# Designing a minibinder against aminoglycoside N(6')-acetyltransferase type 1

Target, from Alphaproteobacteria: MSASERYTFREVTPADLPLLAEWQLRPHVRKWWDTAEPFTAQKLKDTRVKRWIVETTQRPFAYLQDYSVHGWEDHHFFSLPKGSRGIDQYIGEADMTGKGHGPAFIAQHLKALFEAGVPVVATDPHPDNTRAISAYKKAGFEVFGSSQATQWGLILPMKVSSSS

Starting binder, 86 residues: GISRQDRRDIERIIRLMRELLASIGKKSRRVRRIYREIVRLIGQVQYVFAGHRRAARYMRLFVRGTLTVPQMRDLIRIQERFLRRQ

The two are predicted to dock like this:
Amino acid sequence: MSASERYTFREVTPADLPLLAEWQLRPHVRKWWDTAEPFTAQKLKDTRVKRWIVETTQRPFAYLQDYSVHGWEDHHFFSLPKGSRGIDQYIGEADMTGKGHGPAFIAQHLKALFEAGVPVVATDPHPDNTRAISAYKKAGFEVFGSSQATQWGLILPMKVSSSS
Amino acid sequence: GISRQDRRDIERIIRLMRELLASIGKKSRRVRRIYREIVRLIGQVQYVFAGHRRAARYMRLFVRGTLTVPQMRDLIRIQERFLRRQ
């Protein structure tokens, strides 16, 4: 039924920055998570974003962030209900890809967000990122608009509500 | 006719929109810079398209972040045709 104890979500600290930098240089991550600046300690102070290292009992393997969609007044998800959150994620360890971990840890975190009272969770993968889109669909997300151009790039809007 | 500056601005919008369409990165500082520059240039040239109802609508949708990919391709084609007729 629930995957709530399959993964540990621990908050990112500055000690994690070398790991995140290494993951973000890897081709399978860099393809979709390409930023001009390295992930920095200053970014960790932005309270609009909660940042997590996702671990099995054996190792850290993925990064997930959830953020207030109302933290930016011009955000393409700003019209979602108050308290709604967006998510972004990647699997940093290549040998953990393609094994069902993506849908599973996404679903585990969705459960935690809904239990905390979040009404809607949204995500905005690049429309060509078919692997991420498939993982989000398996976790219960559905497309709710056409792909569109935003200040964050080309996105496919997907969401899931707490009552689904 | 349009001014030389308006022509250069429209040409730059076309080039930047194509660059945005080719982007695969998300939450990139480069992508945000491209998007904001297109918005700025639209502000400079939107008067040129006041009589072109579809282009004007697409430019407003781009500024709002709601222009779809097919609409953006259409807007590129509209601008290219406009420049050829100048």
């Amino acid at each position: 039924m629930s995957a709530s104890e399959r993964y540990t979500f621990r908050e990112v600290t500055p000690a994690d920055l070398p790991l995140l930098a290494e993951w973000q240089l890897r081709p399978h991550v860099r393809k979709w998570w390409d930023t001009a600046e390295p992930f920095t300690a200053q970014k960790l102070k932005d309270t609009r974003v909660k940042r997590w290292i996702v671990e099995t009992t054996q190792r850290p393997f993925a990064y997930l962030q959830d953020y207030s969609v109302h933290g930016w007044e011009d955000h393409h998800f700003f019209s979602l209900p108050k308290g709604s959150r967006g998510i972004d994620q990647y699997i940093g360890e290549a040998d953990m890809t393609g094994k069902g971990h993506g849908p599973a840890f996404i679903a585990q975190h969705l459960k935690a967000l809904f239990e905390a009272g979040v009404p809607v969770v949204a995500t905005d993968p690049h429309p060509d990122n078919t692997r991420a889109i498939s993982a989000y669909k398996k976790a219960g997300f559905e497309v709710f608009g056409s792909s569109q151009a935003t200040q964050w790039g080309l996105i496919l809007p997907m969401k899931v509500s707490s009552s689904s | 006719g349009i001014s030389r500056q308006d022509r250069r601005d429209i040409e730059r919008i076309i080039r930047l929109m194509r660059e945005l369409l080719a982007s695969i990165g998300k939450k990139s500082r480069r992508v945000r810079r491209i998007y904001r520059e297109i918005v700025r240039l639209i502000g400079q040239v939107q008067y040129v398209f006041a009589g072109h109802r579809r282009a004007a609508r697409y430019m407003r949708l781009f500024v709002r972040g709601t222009l779809t990919v097919p609409q953006m391709r259409d807007l590129i084609r509209i601008q290219e045709r406009f420049l050829r007729r100048q």

The site consists mostly of target loops. Binder residues 23–29 meet the target's K31, W32, H126 and W152, along with its acidic E37, D88 and D124. Binder Y35 and residues 65–72 lie along target S146–Q151.

All structures and binding outcomes here come from computation, not measurement. Each variant is made from the running best and compared with it, and its changes carry forward only where stated.

## S23H+Y35G

Problem: What follows from histidine in a binder loop and glycine in helix 2?

Solution: The variant is predicted to bind far worse. Originally, binder S23 hydrogen-bonds through its backbone to target H126, and Y35 rests against target T150 and Q151. The variant cannot be placed reliably, and neither change is isolated.

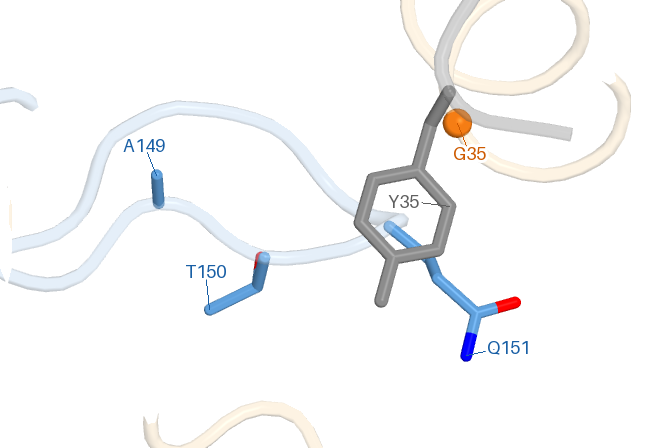
Y35G beside target A149, T150 and Q151, with the old side chain gray, the new orange and target residues blue. Each close-up shows one of several predicted models, with close polar atoms joined by dashes; the text follows the consensus of the predictions, so the two can differ.

## K26N+K27V

Problem: How does the binder fare with two loop lysines made neutral?

Solution: It underperforms in silico. Binder N26 keeps a hydrogen bond to the target's D124 backbone and meets its H126, while V27 touches target D34. Salt bridges to target D88 and D124 vanish, as does the backbone bond to target W152, which together may explain the decline.

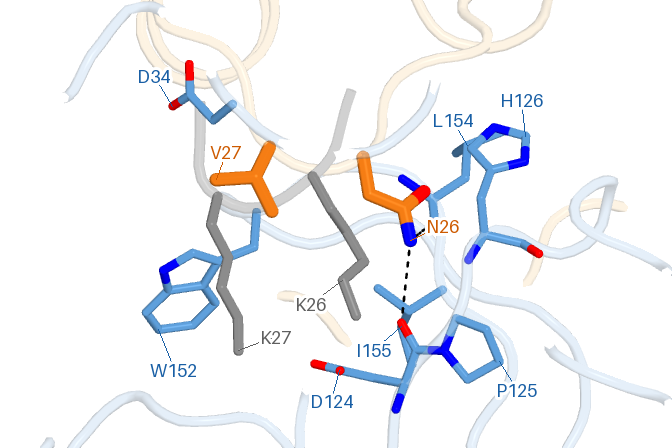
K26N+K27V near target D34, D124, H126 and W152.

## V69N

Problem: What does asparagine do in helix 4?

Solution: It is expected to hurt greatly. Binder V69 lies against target S147, their backbones hydrogen-bonded. With N69, no dependable binding arrangement emerges, suggesting a preference for a nonpolar side chain.

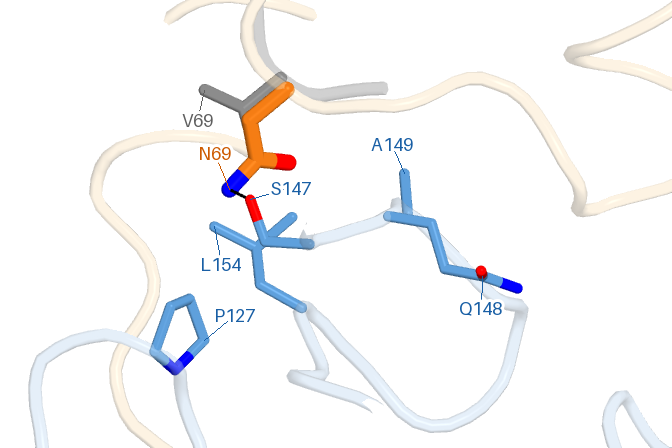
V69N beside target S147, Q148 and L154.

## Y35R+L67M

Problem: What happens with arginine in helix 2 and methionine in a loop?

Solution: The modelled interface deteriorates sharply. Beforehand, binder Y35 contacts target T150 and Q151, and L67 pairs backbones with target A149. The variant's placement is too uncertain to show what either replacement does.

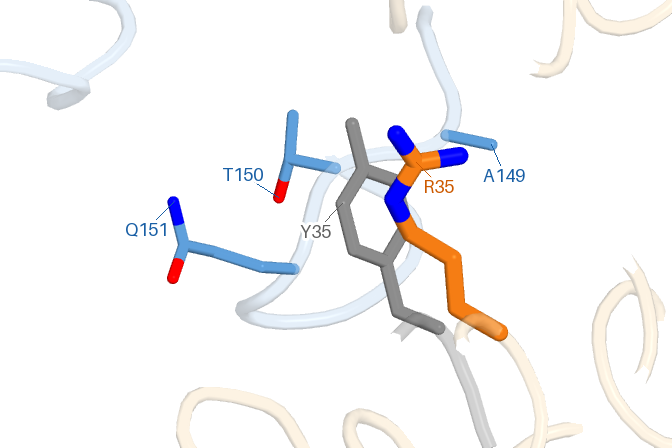
Y35R beside target A149, T150 and Q151.

## R29M+V69N

Problem: How does V69N fare alongside methionine in helix 2?

Solution: The pair is predicted to bind far worse. Binder M29 gives up arginine's salt bridge to target E37, though it touches target A36 and E37 and bonds through its backbone to target D34. Binder N69 keeps the backbone bond to target S147 and adds another hydrogen bond. These contacts do not readily explain so large a decline.

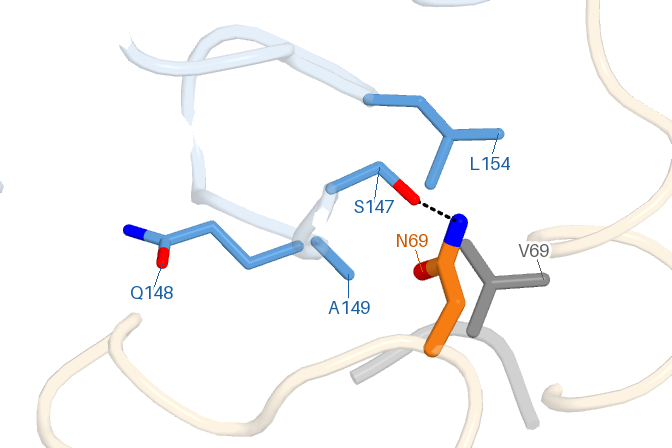
V69N among target S147, Q148, A149 and L154.

## L20W+S23Q

Problem: What comes of tryptophan in helix 1 and glutamine in the following loop?

Solution: This variant underperforms badly in silico. Binder W20 fits against target A149, G153 and L154, but Q23 loses the bond to target H126, and binder T68 and V69 release target S146 and S147. The bulky ring may displace them, though its effect is not isolated.

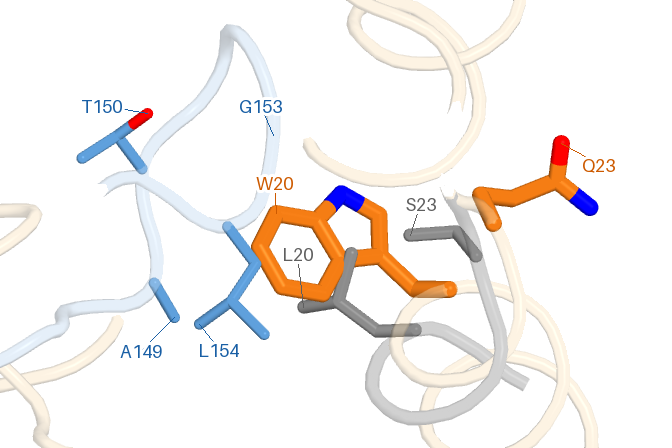
L20W+S23Q with target A149, G153 and L154.

## L20M

Problem: What does methionine alone do at position 20?

Solution: The modelled interface improves. Binder L20 only grazes target A149 and L154, whereas M20 settles against target A149 and G153. Its flexible chain plausibly fills space without crowding. L20M carries forward.

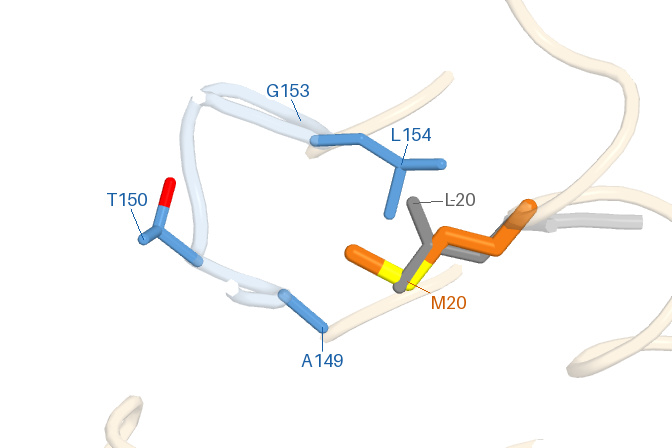
L20M beside target A149, G153 and L154.

## R29Y

Problem: How does tyrosine compare with arginine in helix 2?

Solution: Predicted binding is about the same. In the running best, binder R29 only brushes target D34, A36 and E37, and Y29 just skims that D34, so little seems at stake. R29 stays.

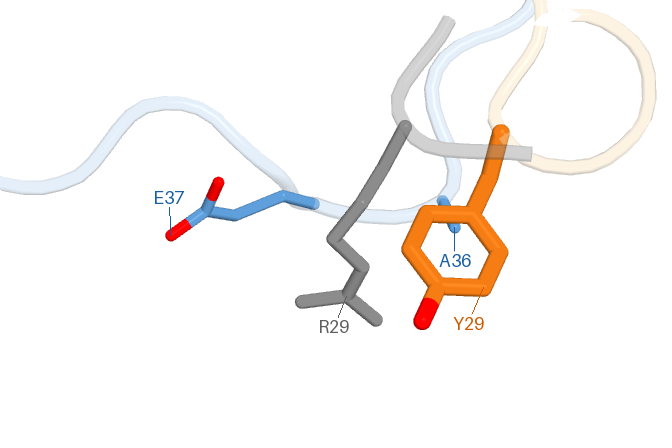
R29Y near target A36 and E37.

## Y35L

Problem: What is the effect of leucine at position 35?

Solution: It is expected to hurt severely. Binder Y35 lies against target T150 and Q151, while the leucine variant finds no convincing fit. Hydrophobicity alone appears insufficient.

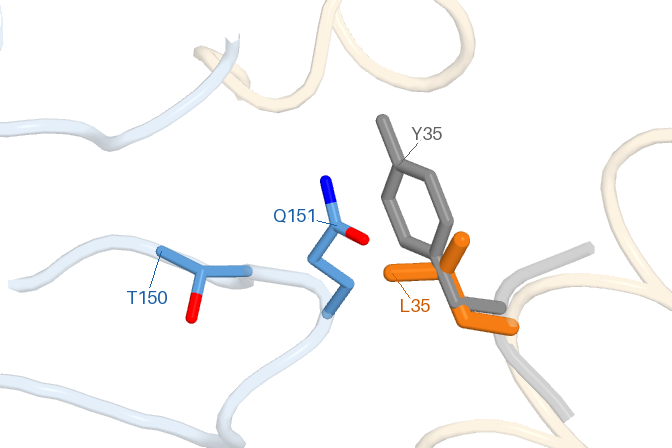
Y35L beside target T150 and Q151.

## G65K

Problem: What happens when a loop glycine becomes lysine?

Solution: The variant is predicted to bind worse. Binder K65 retains the backbone bond to target Q148 and adds contact with target D74 and Q151. The contacts leave the decline unexplained; perhaps the loop needs glycine's backbone freedom.

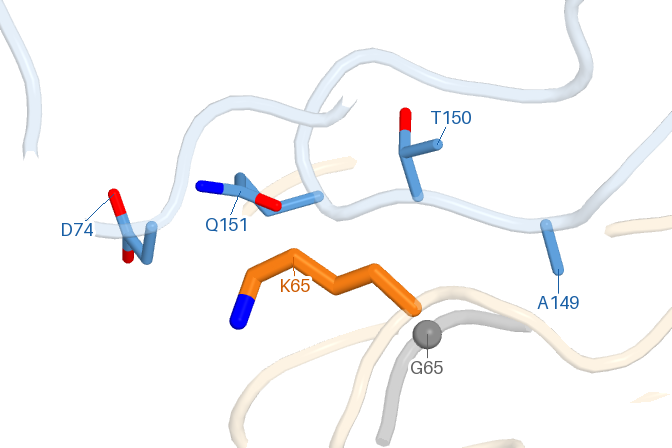
G65K near target D74 and Q151.

## G25I

Problem: What happens when another loop glycine becomes isoleucine?

Solution: The variant outperforms the running best in silico. Binder G25 hardly reaches target W32 and W152, but I25 nestles against target W32, W33 and D34, probably burying nonpolar surface. Binder K27 also gains a salt bridge to target D124. G25I is kept.

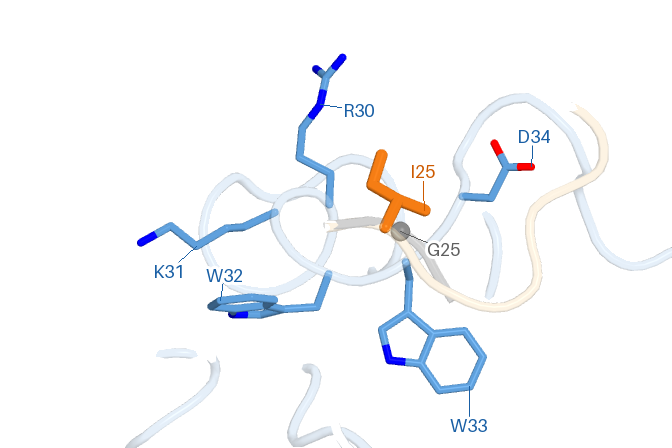
G25I beside target W32, W33 and D34.

## I24P

Problem: How does proline fare next door?

Solution: It is expected to help. Binder I24 touches target K31, W32 and H126; P24 keeps only W32 of these, while binder K26 gains target H126. Proline may hold the loop in a suitable shape. I24P joins the running best.

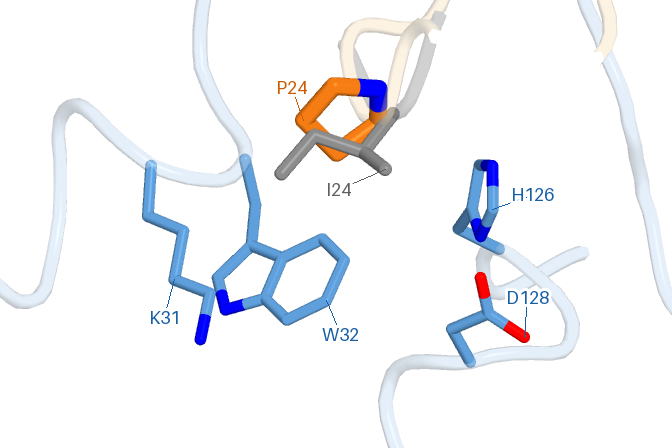
I24P near target K31, W32 and H126.

## Y35S

Problem: What does serine do at position 35?

Solution: The modelled interface deteriorates greatly. Binder S35 touches target Q151 but no longer T150, and binder M20 loses target G153. A hydroxyl apparently cannot replace the broad aromatic ring.

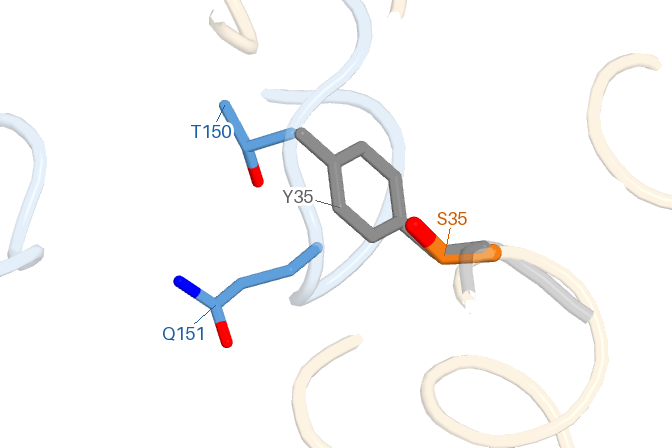
Y35S beside target T150 and Q151.

## K26M+M72L

Problem: What results from methionine in the loop and leucine in helix 4?

Solution: The pair is predicted to bind better. Binder M26 forfeits salt bridges to target D88 and D124, keeps target P125 and H126, and adds target I155. Binder L72 has less contact with target A149 than M72 does. Elsewhere, binder S28 gains a hydrogen bond to target D34, while S23 loses its bond to target H126. Nonpolar packing may offset the losses, but neither change can be credited alone. Both carry forward.

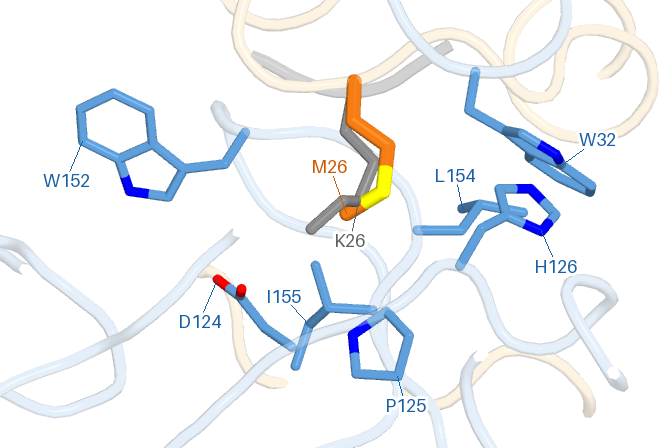
K26M among target D124, P125, H126 and I155.

## K27A+F62Q

Problem: How do alanine in the loop and glutamine in helix 3 fare?

Solution: Together they underperform heavily in silico. Binder A27 keeps the backbone bond to target W152 but loses lysine's packing and its salt bridges to target D88 and D124. Binder position 62 scarcely meets target A149 either way. Lost charge pairing is a likely cause, although F62Q could disturb the binder's fold.

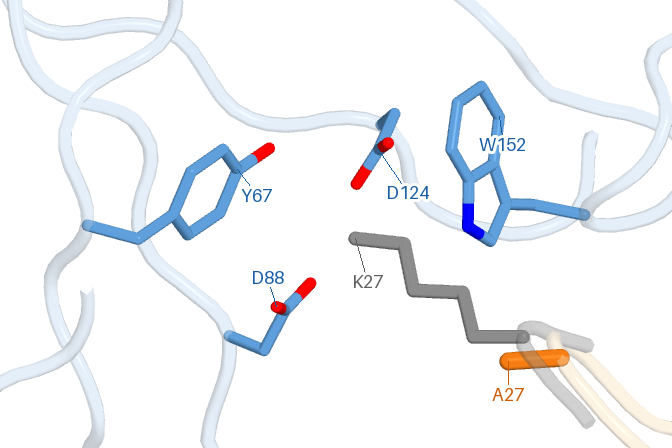
K27A near target Y67, D88, D124 and W152.

## M26D

Problem: What does aspartate do at loop position 26?

Solution: The variant is predicted to bind far worse. Binder M26's packing against target P125, H126 and I155 gives way to glancing contacts, and binder I25 and S28 lose contacts too. The short, charged side chain probably fills the space poorly and may repel target D124.

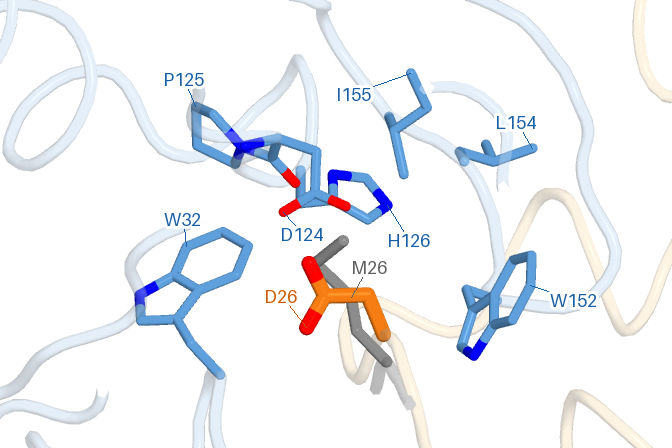
M26D among target D124, P125, H126 and I155.

## The final design

The overall best carries L20M+I24P+G25I+K26M+M72L and is predicted to bind far better than the start, with a confidently modelled interface.

Final sequence: GISRQDRRDIERIIRLMREMLASPIMKSRRVRRIYREIVRLIGQVQYVFAGHRRAARYMRLFVRGTLTVPQLRDLIRIQERFLRRQ

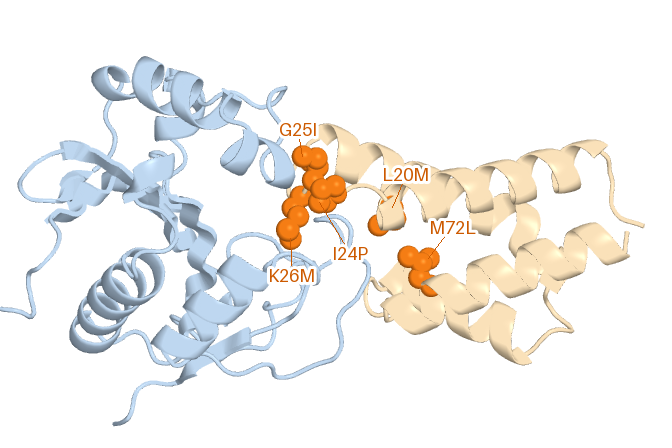
The final complex, with the target pale blue, the binder pale orange and side chains that differ from the start as orange spheres.

## What this target wants

The predictions favor a binder loop that is nonpolar at positions 24–26 and positive at 27. Proline 24 and isoleucine 25 cover the region around target W32, and methionine 26 meets target P125, H126 and I155. Lysine 27 pairs with target D88 and D124, although it is only ever changed alongside another residue.

Along target S146–L154, the predictions favor flexible methionine at binder position 20, aromatic tyrosine at 35, glycine at 65 and nonpolar valine at 69, with backbone hydrogen bonds from 65, 67 and 69.

They disfavor aspartate at 26, leucine or serine at 35, lysine at 65 and asparagine at 69. Paired changes also caution, less directly, against tryptophan at 20 and against removing the charge at 27.